Fitting a helical minibinder to a plant kinase

This site posed a mixed chemical problem: aromatic and aliphatic side chains lay beside carboxylates, so a binder had to cover the greasy surface without stranding the charges. The target was a non-specific serine/threonine protein kinase from flowering plants (Mesangiospermae), and the binder had 63 residues. Every structure and binding effect described here was computed, not measured.

Target sequence: MRNGNLDMWLHPKGVEEIRTPSRTLTLLERLNIAIDVASVLDYLHVHCHEPIAHCDLKPSNVLLDDDLTAHVSDFGLARLLLKFDQESFLNQLSSTSVRGTIGYAAPEYGMGGEPSIHGDVYSFGVLLLEMFTGKRLTNELFGGNITILSYTKSALPKRVLDIVDRSILHCGLKVGFPIAECLTLVFEVGLRCCEECPANRLATSEAAKELISIKERFFKTKKDS

Starting binder: NDEEAEERDERELARLSRAMEELLKIARKNGGRFSPEQRARFEALLREYIRVLRRIRAYRARQ

In silico complex, binder last:
Amino acid sequence: MRNGNLDMWLHPKGVEEIRTPSRTLTLLERLNIAIDVASVLDYLHVHCHEPIAHCDLKPSNVLLDDDLTAHVSDFGLARLLLKFDQESFLNQLSSTSVRGTIGYAAPEYGMGGEPSIHGDVYSFGVLLLEMFTGKRLTNELFGGNITILSYTKSALPKRVLDIVDRSILHCGLKVGFPIAECLTLVFEVGLRCCEECPANRLATSEAAKELISIKERFFKTKKDS
Amino acid sequence: NDEEAEERDERELARLSRAMEELLKIARKNGGRFSPEQRARFEALLREYIRVLRRIRAYRARQ
Repeated sequence: MRNGNLDMWLHPKGVEEIRTPSRTLTLLERLNIAIDVASVLDYLHVHCHEPIAHCDLKPSNVLLDDDLTAHVSDFGLARLLLKFDQESFLNQLSSTSVRGTIGYAAPEYGMGGEPSIHGDVYSFGVLLLEMFTGKRLTNELFGGNITILSYTKSALPKRVLDIVDRSILHCGLKVGFPIAECLTLVFEVGLRCCEECPANRLATSEAAKELISIKERFFKTKKDS
Repeated sequence: NDEEAEERDERELARLSRAMEELLKIARKNGGRFSPEQRARFEALLREYIRVLRRIRAYRARQ
């Protein structure tokens, strides 16, 4: 918890918190944080005996330690998703709607949808788009018919450098690094997580695997002969 | 060596997962909710799980 939360790192302007770092996150640091968050979701969704939906994933719930390892917090809305049985059926009759936070909450939650791992994947996708554009969901660019989703989709692949957080362009990359190719793949993972239909969203394990594959492709040491 | 370190860390990952599953058994008895103390413990275990997983991935990437 020593480095605050991801929201503070991505959006330092107007923040009075003196604990926030004075520098920006590099491309590799953002990718590592994204992989950590995906790995948390993969554990909760896939490796627990019964899946757990977090239900309120957003940058302020991603805490960073001293080495920038990411931890997900605020399990106050988390739901243990029981496997189907008669008890699950009865619980549906008395279920409480899940709202989450506007902009990150999956669209089916606005329709009274039940908690699900697919809702967490949607929130993760929005979080990815925010992490790599550096733009808050409340940014004045996003209004009317323009969302962070449509903003990102319209820029891929040819204008990806127009939408990326500019601090990524000025920090930690050597000349010739194929940044547009790398970012296009990351944004595509985010957009695949944000499909409107829950069944079309990227599976949690696949999101983690894709991000790890991107990291290995672009940040590996030179190949052996 | 890295193979021995990876094996130790895989055992640690399994241990952490078992500890988290014990907390989840308790939460199930409480309507699927953690007490504040149980939530803090679960979050601490999950934090360590991610740290161990990072090391395992680093070993594998060096191969």

Each candidate was built on and compared with the working design, the best so far. Below, position numbers refer to the binder, and names such as Y43 to the target unless marked otherwise.

1. The first candidate combined R to V at position 28, R to K at 33, R to A at 51 and R to I at 57. These arginines had, respectively, paired with target E50, sat near R79, paired with D65 and hydrogen-bonded to S39. The predicted effect was strongly negative. No reliable binding mode emerged, perhaps because several polar anchors went at once.

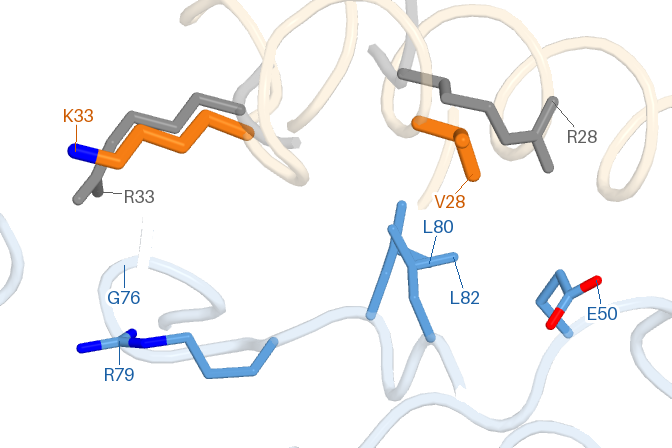
R to V at 28 and R to K at 33 (old side chains gray, new orange), with target E50, R79 and L80 in blue. Dashes in these pictures mark polar contacts in a single prediction; some don't hold up in repeat predictions, and the text doesn't count them.

2. Next came S to T at position 17, R to K at 28, R to Q at 51 and A to S at 61. The originals had hydrogen-bonded to target Y43, paired with E50, paired with D65 and grazed K220, respectively. This candidate ranked far lower. Lysine preserved the E50 salt bridge, but the Y43 bond and D65 bridge disappeared, which probably contributed.

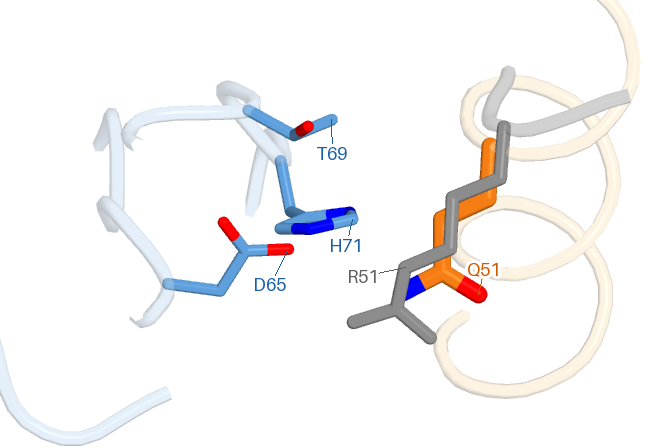
R to Q at 51, with target D65, T69 and H71.

3. E to D at position 43, L to S at 46 and R to F at 54 altered the second helix. The glutamate had rested against target S73 and F75, the leucine had covered V40, Y43 and F75, and the arginine had paired with D36. The set was predicted to be strongly deleterious. The binder could not be placed confidently, plausibly because it lost both hydrophobic bulk and a complementary charge.

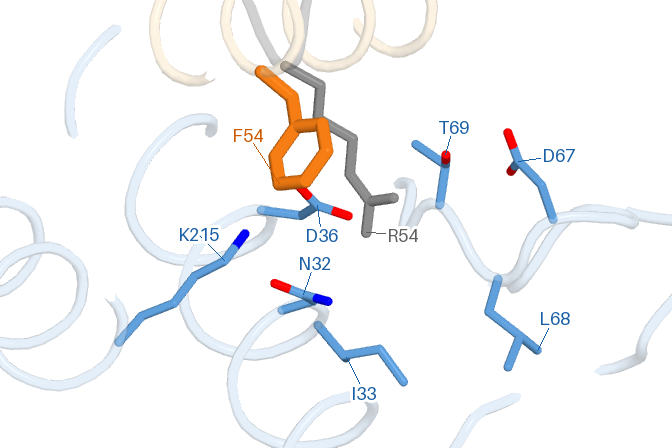
R to F at 54, laid onto the earlier pose, with target D36 and T69.

4. This candidate carried M to Y at position 20, E to K at 43, I to L at 50 and R to M at 57. Those residues had touched target Y43, F75, V40 and S39, respectively. It ranked far lower, and without a dependable complex no single substitution could be blamed.

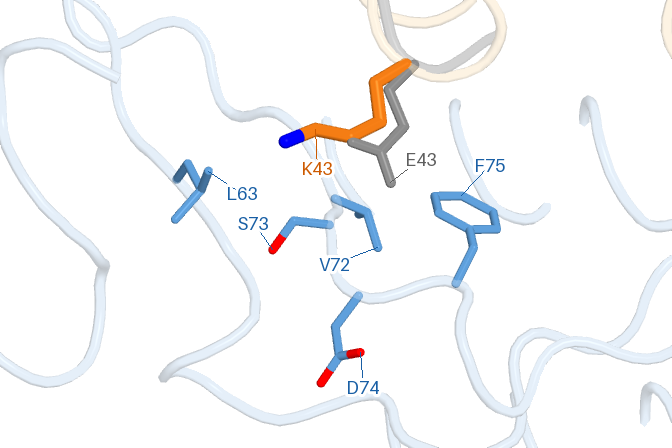
E to K at 43, laid onto the earlier pose, with target S73, D74 and F75.

5. E to L at position 43 accompanied R to Q at both 54 and 57, replacing partners of target F75, D36 and S39. The predicted effect was sharply negative, and the binding geometry was uncertain. Glutamine can donate hydrogen bonds, but perhaps D36 needed a full positive charge opposite it.

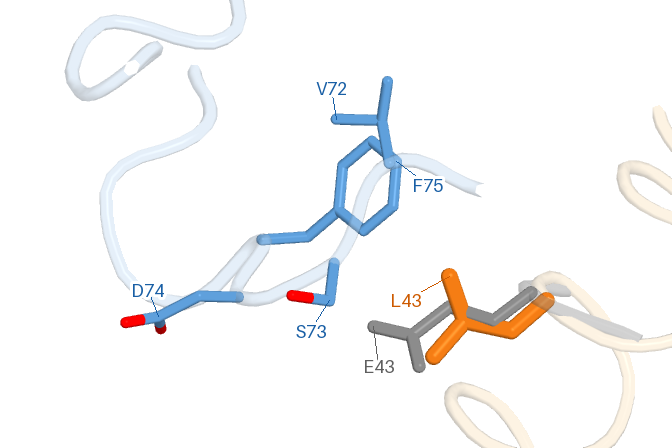
E to L at 43, with target S73, D74 and F75.

6. Here the substitutions were G to Y at position 32, F to W at 42 and R to V at 57. The loop glycine had brushed target L80, the phenylalanine had lain against L44 and F75, and the arginine had bonded to S39. The candidate ranked far lower and found no convincing placement. Larger rings may have disturbed the loop or the packing.

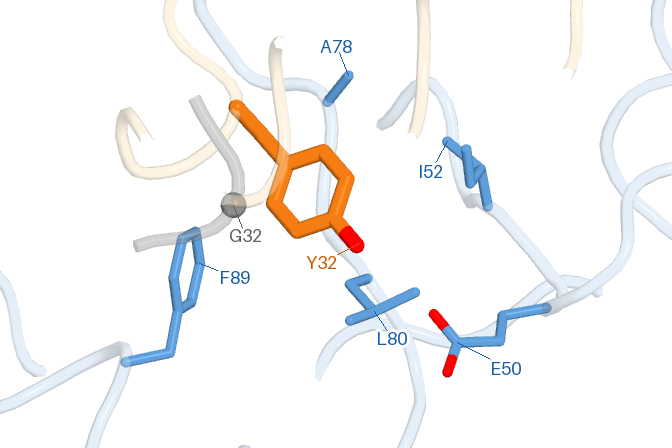
G to Y at 32, with target I52, A78 and L80.

7. G to K at position 32, R to N at 39 and R to I at 57 replaced residues that had skimmed target L80, leaned on F75 and bonded to S39, respectively. Together they were predicted to be highly deleterious. Isoleucine still met I212 but could not bond to S39, and asparagine hardly reached F75. A new bridge from binder R47 to target D65 apparently failed to compensate.

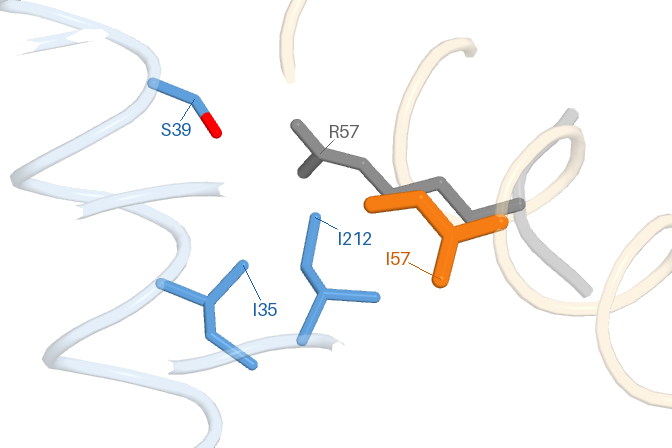
R to I at 57, with target I35, S39 and I212.

8. This candidate joined L to V at position 24, R to E at 33, E to A at 48 and R to K at 51. The leucine had touched target C48 and I52, position 33 had faced the like-charged R79, 48 had lacked a steady partner, and 51 had paired with D65. The predicted effect was positive, and all four substitutions entered the working design. Lysine bridged both D65 and D67 while lying against T69 and H71, valine met L80, and neither 33 nor 48 held a steady contact. Better charge matching was a likely reason, though no substitution was tested alone.

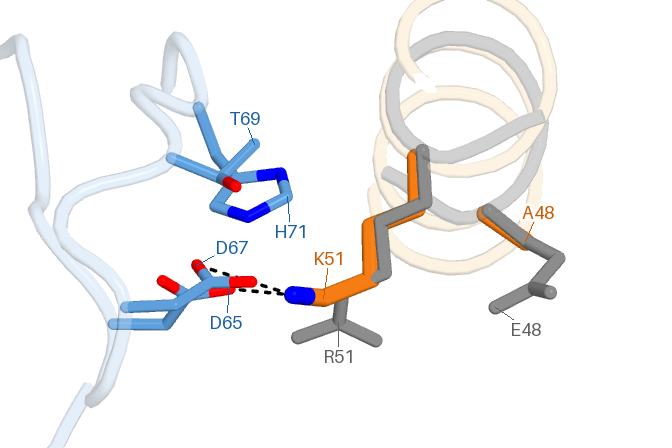
R to K at 51 and E to A at 48, with target D65, D67, T69 and H71.

9. S to D at position 17, E to Q at 21 and R to A at 47 followed. The serine had bonded to target Y43, the glutamate to the H49 backbone, and the arginine had touched M1 and H71. The candidate ranked higher and became the working design. Aspartate kept a Y43 bond and alanine the H71 contact, while glutamine added bonds to Y43 and the H47 backbone. Elsewhere, binder G32 gained a backbone bond with target L80, though position 46 left F75. An amide both donates and accepts hydrogen bonds, which may have contributed to the joint gain.

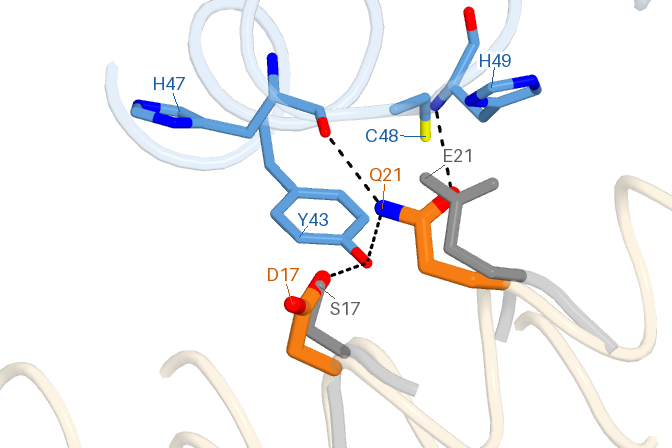
E to Q at 21 and S to D at 17, with target Y43, H47 and H49.

10. R to Y at position 39, E to W at 43 and R to Q at 57 came next. The originals had, respectively, packed against target F75 and G76, bonded to the D74 and F75 backbone, and bonded to S39. The predicted effect was negative. Both rings met F75 and tyrosine bonded to the A78 backbone, but the old hydrogen bonds and several L80 contacts vanished. Aromatic packing seemed a poor exchange for them.

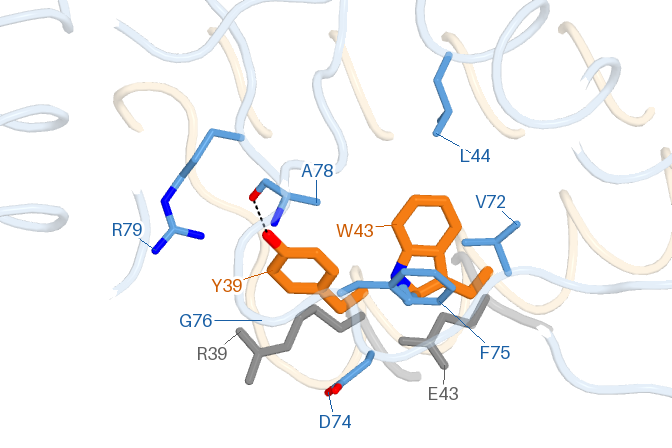
E to W at 43 and R to Y at 39, with target L44, F75 and A78.

11. This candidate had G to F at position 32, K to H at 51, R to L at 54 and Q to E at 63. The glycine had bonded to target L80, the lysine had paired with D65 and D67, the arginine with D36, and the glutamine had grazed K223. It ranked far lower. No trustworthy complex formed, possibly because the aspartates lost their positive partners.

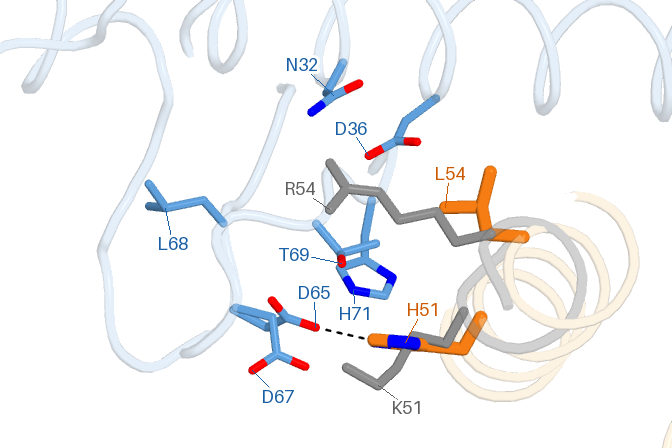
R to L at 54 and K to H at 51, with target D36, D65 and D67.

12. F to W at position 42, L to F at 53 and Q to P at 63 changed one residue seated on target L44 and F75 and two that only brushed S39 and K223. The combination was predicted to be strongly deleterious. Tryptophan additionally reached I52 and phenylalanine settled against S39, but binder F34 lost target I52 and L80, and the backbone bond to L80 broke. The larger indole may have displaced the loop.

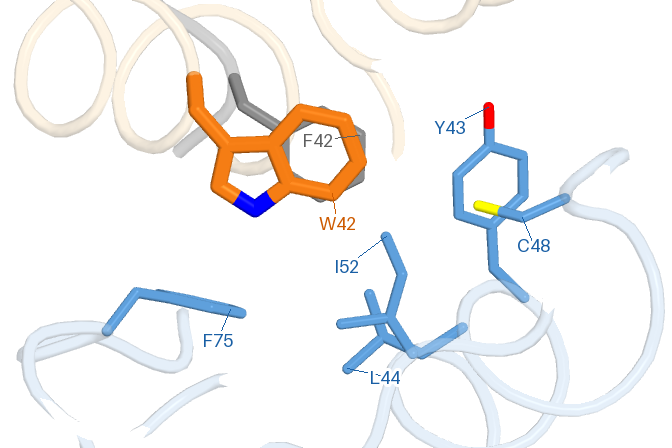
F to W at 42, with target L44, I52 and F75.

13. D to R at position 17, L to I at 46 and Y to F at 49 all involved neighbours of target Y43, with the aspartate hydrogen-bonded to it. The candidate ranked lower. Phenylalanine stayed on Y43, but arginine scarcely reached it and isoleucine lay against V40 and F75. A looser hold around Y43 probably outweighed a new bridge from binder E33 to target R79.

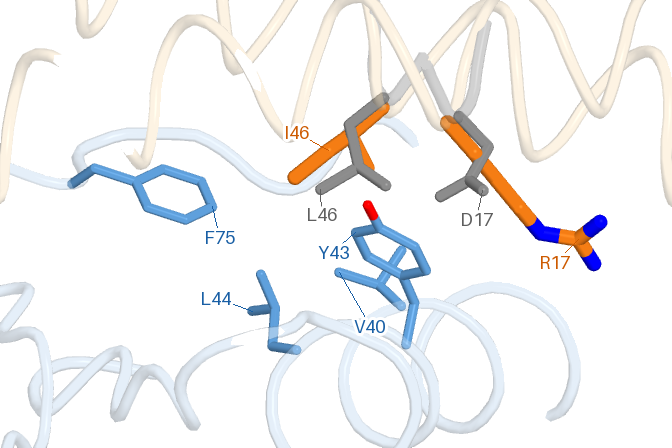
L to I at 46 and D to R at 17, with target V40, Y43 and F75.

14. L to H at position 46 and K to R at 51 came with A to V at 61 and Q to F at 63. The leucine had covered target V40 and Y43, the lysine had bridged D65 and D67, and the others had grazed T221 and K223. The predicted effect was strongly negative. The binder's tail gained packing on E216 and K220, but arginine made neither bridge, and histidine put a polar ring against V40. Either could have been costly.

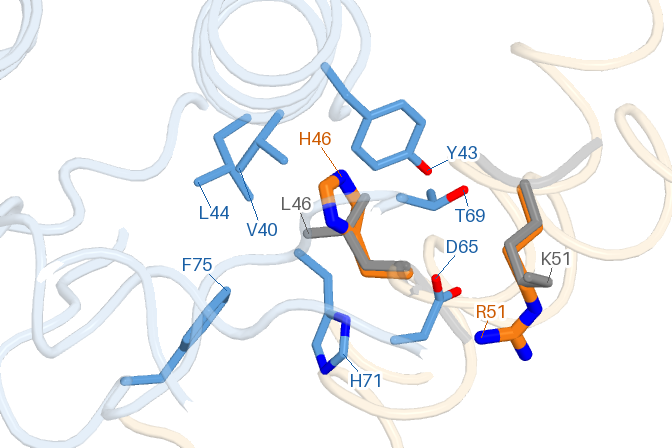
K to R at 51 and L to H at 46, with target V40, Y43, D65 and T69.

15. This set comprised R to I at position 28, A to R at 47, K to E at 51 and A to I at 61. The originals had, respectively, paired with target E50, touched H71, bridged D65 and D67, and skimmed T221. It ranked far lower. Those salt bridges were lost and glutamate sat near D65, suggesting that repulsion had replaced attraction.

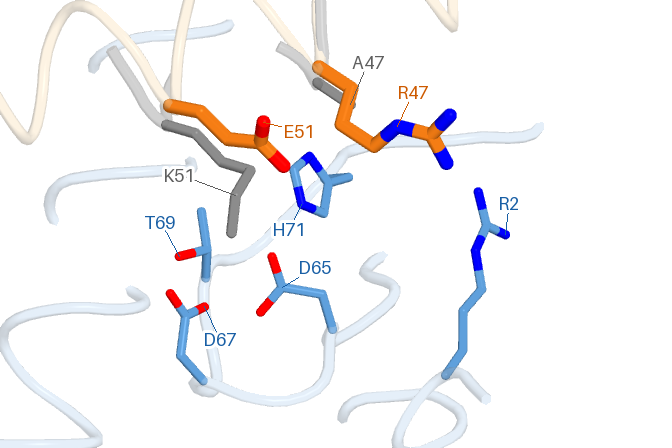
K to E at 51 and A to R at 47, with target D65, D67 and H71.

16. A to V at position 27, R to A at 39 and R to E at 60 replaced a residue against target L80, one against F75 and G76, and one without a steady partner. The set was predicted to be roughly neutral and was not carried forward. Valine kept L80, while alanine hardly reached F75. New packing of position 34 on A78 and 46 on F75 may have offset that loss.

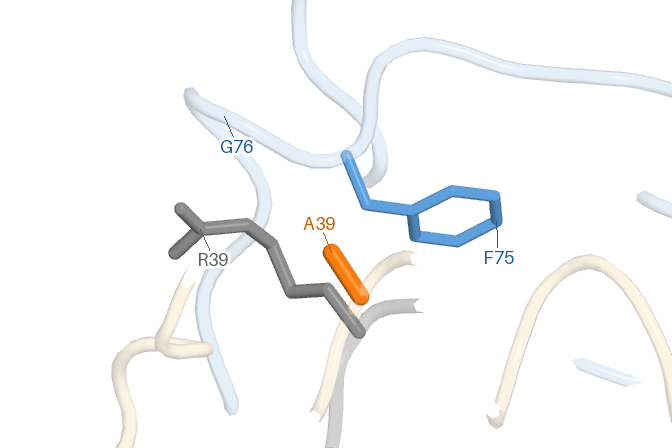
R to A at 39, with target F75 and G76.

The best design was candidate 9, which included the substitutions of candidate 8 and ranked far higher than the start, with a confidently predicted interface.

Final binder: NDEEAEERDERELARLDRAMQELVKIARKNGGEFSPEQRARFEALLAAYIKVLRRIRAYRARQ

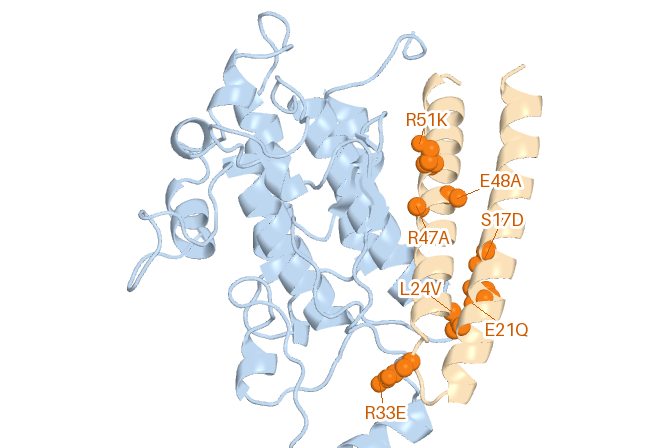
The final complex, with the target pale blue, the binder pale orange and side chains that differ from the start as orange spheres.

The predictions favored a hydrophobic centre of binder M20, F42, L46, Y49 and I50 over target V40, Y43, L44 and F75. Around it they favored matched charges: lysine at 51 for D65 and D67, and arginines at 54 and 28 for D36 and E50. Hydrogen bonds came from aspartate at 17 and glutamine at 21 to Y43, glutamate at 43 to the D74 and F75 backbone, arginine at 57 to S39, and glycine at 32 to L80.

They disfavored removing those positive charges, putting polar residues at 46, and adding bulk at 32 or 42. Because substitutions always came in groups, each of these preferences remained an inference.